Minibinder changes against a Zostera marina dirigent protein

A strand phenylalanine is the landmark of this site on the dirigent protein of the seagrass Zostera marina. Near it lie a second phenylalanine and a proline-rich loop carrying an aspartate. All structures and outcomes here come from computational prediction, with nothing measured in an assay.

Target sequence: MDPMVKFFSVTILLILSISSTTTISFCSAFERKSALKGVGKSTRKLLQPVEAHFQFYWHESFSGPDASSIIIAGANSTDSGDKEFGTTYAFDNPLTVDPIPPNSTSDVIGNMQGFYVLTAKEKVALAVTLNLVLKDPVFKDSILSFQGRVDTDSKMREVPIVGGTGVFRGATGYYVSQEVFSFPHSNIILFDIYACIYSHQKLTQFM

Starting 79-residue minibinder: MRRALSAEEKGKIYDEIVELAKEPQTPEVAEKRKRKARELFPDNPPEALDGLAETLSRAVENGDEERVEATLELIRRAA

The landmark, target F181, meets binder F41, L52, L74 and A78, while target D98 pairs with binder R58 and R67. Each candidate is built on and compared with the current lead, initially this starting design. Every change is in the binder.

For the R67Y and T71Y variant, predicted affinity declines sharply. In helix 4, R67 had formed a salt bridge with target D98, and T71 had rested against target I100. The variant cannot be placed reliably, perhaps because of the lost charge, the added bulk or both.

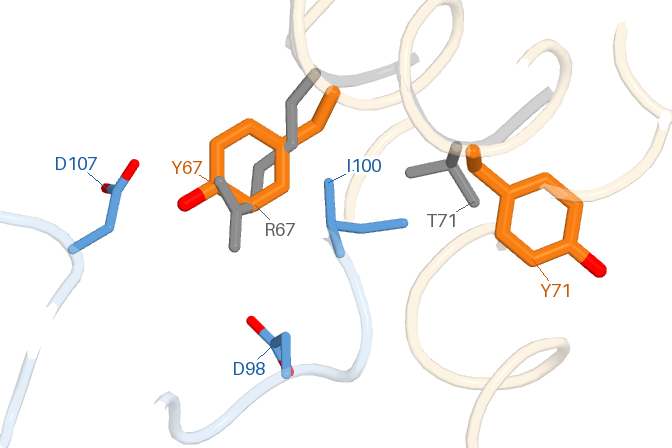
R67Y and T71Y near target D98, I100 and D107, with old side chains gray, new ones orange and target residues blue. Throughout, dashed lines are the polar contacts of just the one model drawn; the text goes by what most predictions agree on, which may be fewer bonds.

Once P45R and T55W are introduced, the modelled interaction weakens greatly. Loop residue P45 had lain against target Q178, E179 and V180, while T55 in helix 3 had touched target I100 and hydrogen-bonded to D98. No dependable arrangement emerges, and the larger side chains may not fit.

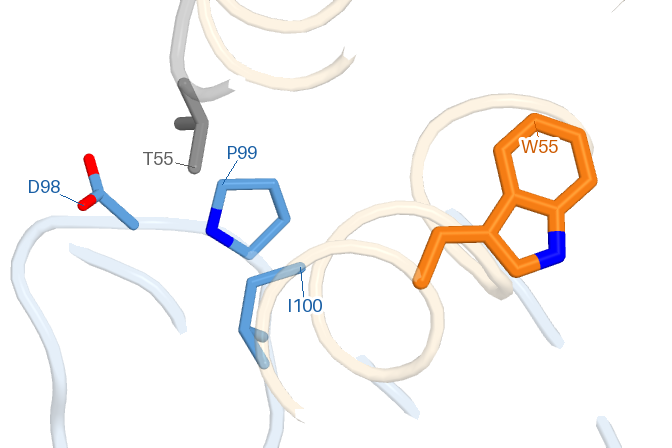
T55W overlaid on the earlier design's pose, with target D98, P99 and I100.

In this binder, P24K with E39K severely reduces predicted binding. Neither the loop proline nor the helix 2 glutamate had a lasting target contact, so the contacts do not explain why the binder's placement becomes uncertain.

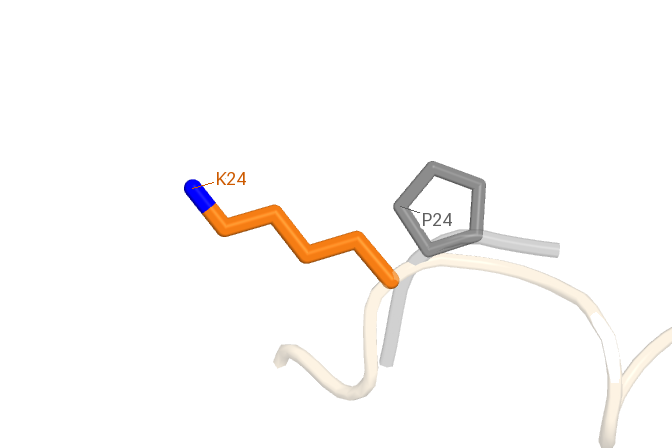
P24K, with no target residue close enough to draw.

The R58F and R67I changes heavily compromise computed affinity. These arginines, in helices 3 and 4, had supplied the salt bridges to target D98. Hydrophobic replacements cannot balance a carboxylate, which may be why no convincing complex forms.

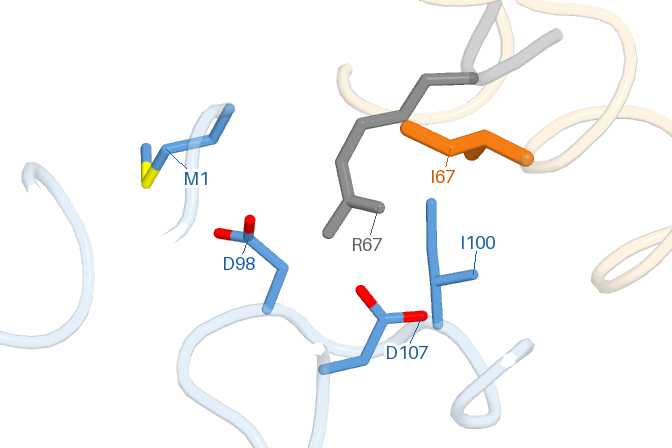
R67I with target M1, D98, I100 and D107.

The E8D and A78P form is predicted to grip the target far less tightly, with no clear docking position. E8 in helix 1 had no stable target contact, whereas A78 had nestled against target F181 and F183. Proline could distort the end of helix 4, though its effect is not isolated.

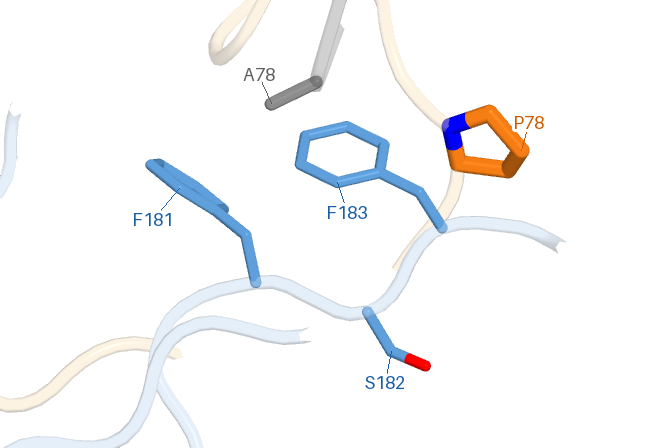
A78P overlaid on the earlier design's pose, with target F181, S182 and F183.

With G51A and A79L present, the binder's hold is expected to tighten. G51 in helix 3 had only grazed target P99, and alanine now packs against its ring. Terminal residue 79 has no consistent target contact before or after. The added methyl plausibly fills a gap and steadies the helix, but the gain belongs to the pair. This candidate becomes the current lead.

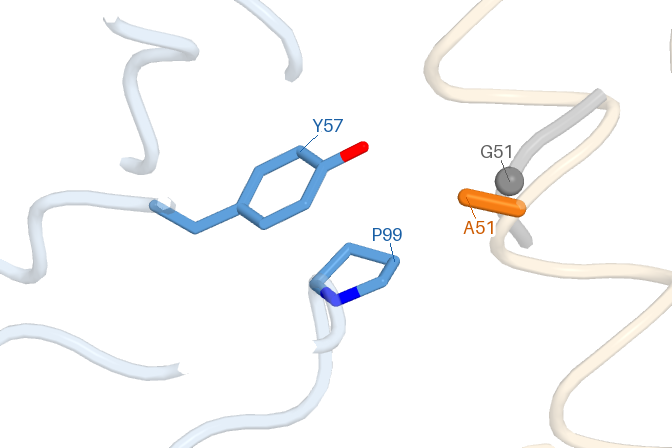
G51A with target Y57 and P99.

For the A48Y and R77H variant, computed affinity falls steeply. A48 in helix 3 had fitted against target Y57 and V180, and R77 in helix 4 against target F183. The complex is now poorly defined, possibly because tyrosine needs more room than position 48 offers.

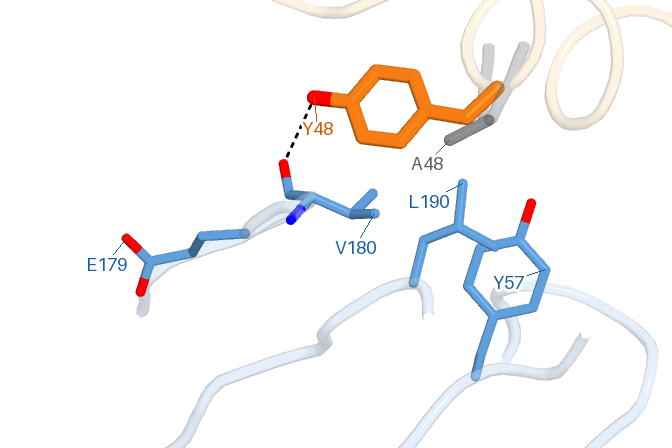
A48Y with target Y57, E179, V180 and L190.

Once L52V and R77K are introduced, the predicted interaction persists about unaltered. In helix 3, valine keeps leucine's contact with target P99 but no longer reaches F181. Lysine lies against target F183 as arginine did, and binder T55 loses its hydrogen bond to target D98. These conservative changes appear tolerated but are not carried forward.

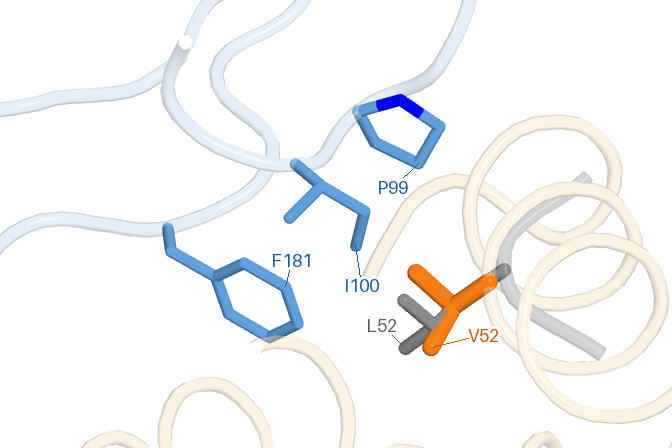
L52V with target P99, I100 and F181.

Together, L52W and A78W greatly reduce modelled binding. Both original residues had touched target F181, with L52 also meeting target P99 and A78 target F183. Two indole rings may overcrowd this patch, leaving the binder without a reliable seat.

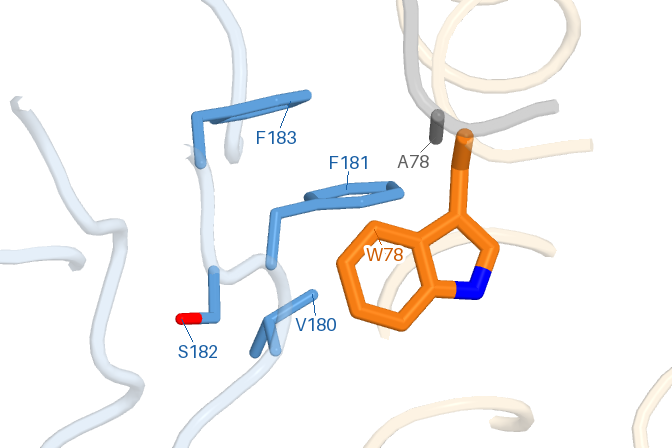
A78W with target V180, F181, S182 and F183.

The R67F and A78L changes severely compromise predicted affinity, and no trustworthy bound structure results. Phenylalanine cannot keep the salt bridge to target D98, and leucine adds bulk where alanine had met target F181 and F183. Either could be responsible.

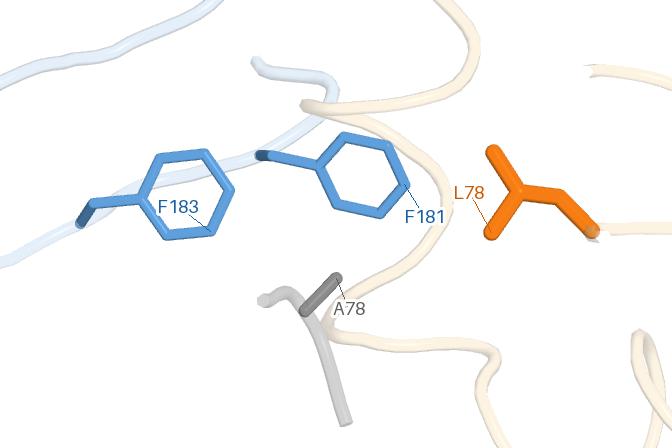
A78L overlaid on the earlier design's pose, with target F181 and F183.

The L52Y and A78S form is modelled to grip much less tightly, and its position is unresolved. Both changes bring hydroxyl groups to the nonpolar surface of target P99, F181 and F183. Burying them without partners could be costly, as could tyrosine's size.

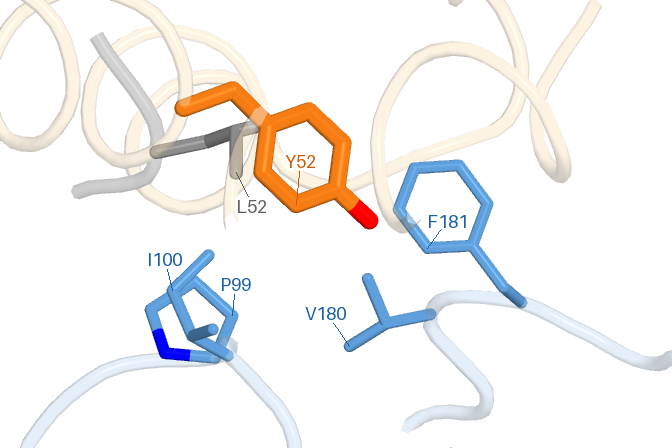
L52Y overlaid on the earlier design's pose, with target P99, I100, V180 and F181.

With A70K and L74I in helix 4, the binder's hold is expected to stay about the same. A70 had only brushed target I100, whereas lysine hydrogen-bonds to target N103 and the backbone of P101 and P102. Isoleucine keeps target F181, F183 and I188 but trades I100 for P101, and binder T55 loses its hydrogen bond. The new polar contacts bring no evident net gain, and the current lead stays.

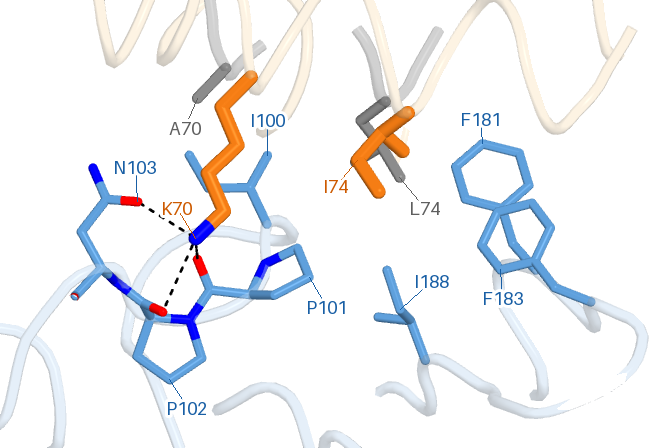
L74I and A70K with target I100 through N103, F181, F183 and I188.

For the F41A and L74K variant, predicted affinity drops a long way, with no credible docking. Alanine removes the loop ring that had leaned on target F181. Lysine puts a charge where leucine had sat among target I100, F181, F183 and I188, probably a poor match for that hydrophobic cluster.

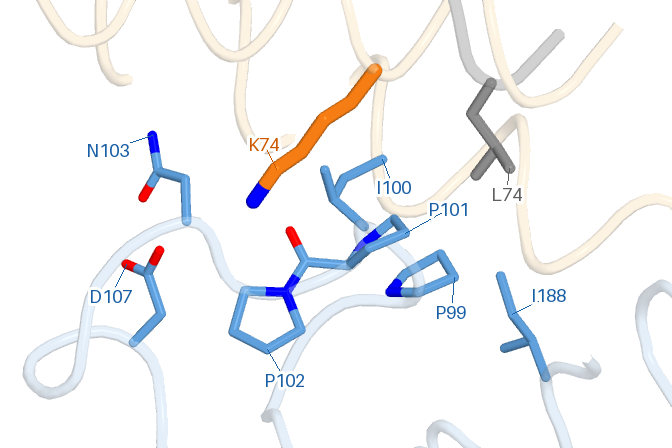
L74K overlaid on the earlier design's pose, with target P99 through N103, D107 and I188.

Once P45Q and T71Y are introduced, the computed interaction weakens greatly. Glutamine keeps target Q178 but exchanges E179 and V180 for K155 and M156, while tyrosine scarcely meets target I100. Binder A48 also loses target Y57, and binder A51 loses target P99, suggesting that helix 3 shifts out of place.

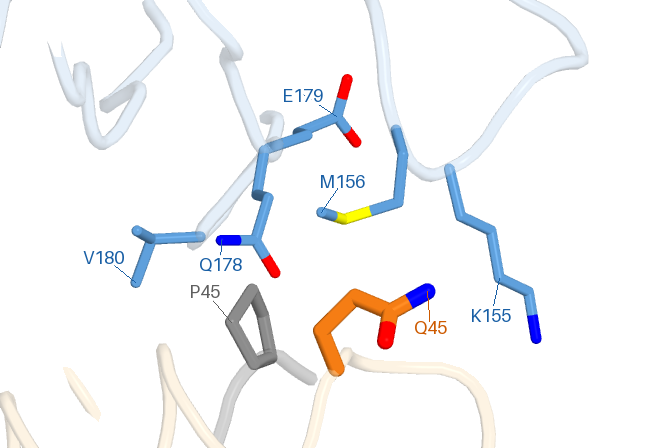
P45Q with target K155, M156, Q178, E179 and V180.

In this binder, A37L with R77M boosts predicted binding. Methionine keeps arginine's contact with target F183, and an uncharged, flexible chain may suit that ring better. Position 37 in helix 2 has no regular target contact either way, though leucine might help the binder's own packing. The pair's effects are not separated, and the gain comes despite losing the hydrogen bond from binder T55 to target D98. Both changes join the current lead.

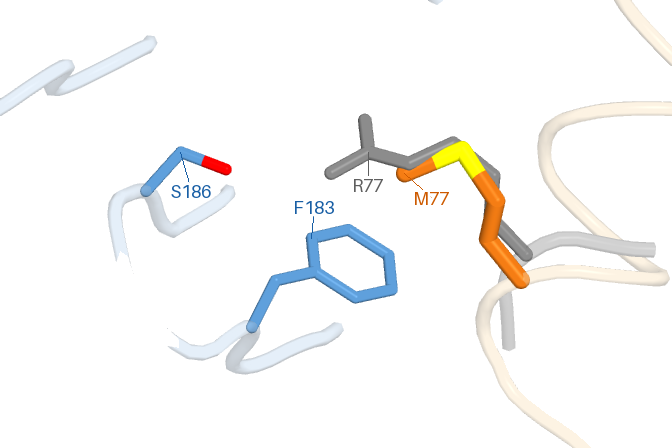
R77M with target F183 and S186.

The F41L and A48V changes compromise modelled affinity. Leucine loses the contact with target F181, while valine adds F181 to alanine's contacts with target Y57 and V180. Binder P45 parts from target E179, and binder E47 loses both a hydrogen bond to target Q55 and a like-charge approach to D192. Valine's extra contact apparently does not make up for the losses.

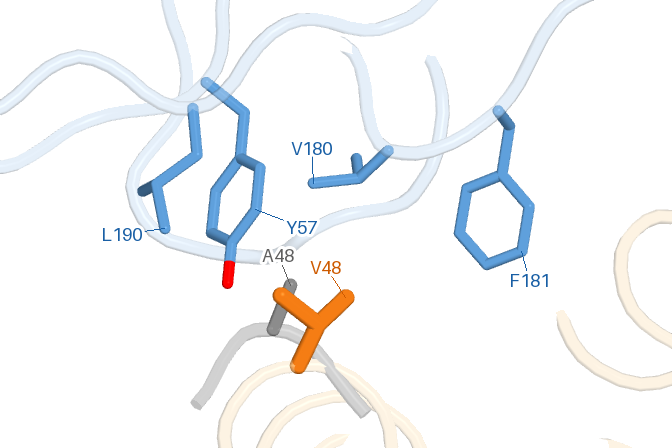
A48V with target Y57, V180, F181 and L190.

The N44T and L74F form is predicted to grip less tightly. Loop residue N44 had hydrogen-bonded to the backbone of target V180, whereas threonine only rests against V180 and F181. Phenylalanine reaches the same target residues as leucine. Binder F41, P45 and A48 each lose some packing, which suggests a displaced loop, although either change could cause it.

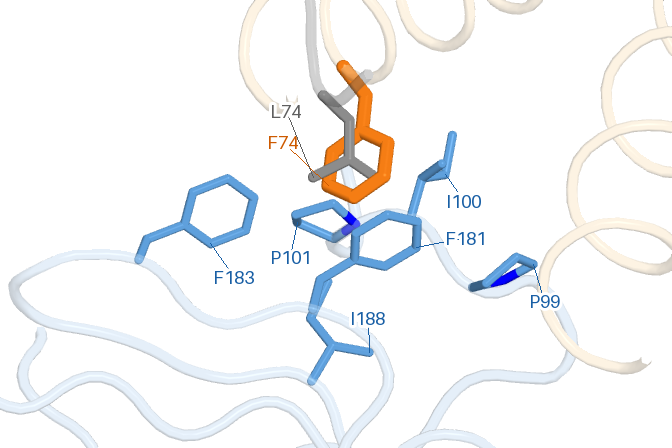
L74F with target P99, I100, P101, F181, F183 and I188.

The best design overall carries A37L, G51A, R77M and A79L. It is predicted to bind far better than the start, with a confidently modelled interface.

Final sequence: MRRALSAEEKGKIYDEIVELAKEPQTPEVAEKRKRKLRELFPDNPPEALDALAETLSRAVENGDEERVEATLELIRMAL

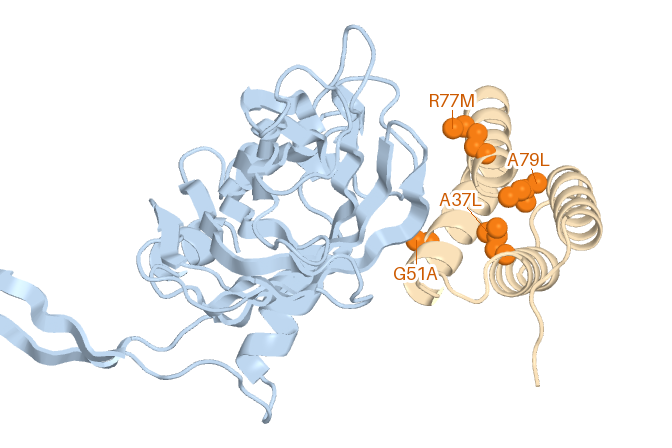
The final complex, with the target pale blue, the binder pale orange and side chains that differ from the start as orange spheres.

The predictions favor a closely fitted nonpolar face over target P99, I100, F181 and F183. On the binder, that means alanine at 51 and 78, medium aliphatic side chains at 52 and 74, methionine at 77 and compact threonines at 55 and 71, with the T55 hydrogen bond apparently dispensable. They also favor keeping binder R58 and R67 beside target D98, and binder F41, N44, P45 and a small residue at 48 along the target strand around V180.

They disfavor hydrophobic replacements for those arginines, large aromatics at 48, 52, 55 or 71, a charge at 74, and every tested replacement of A78. Because all changes came in pairs, these preferences at single positions remain inferences, and positions outside the interface may matter too.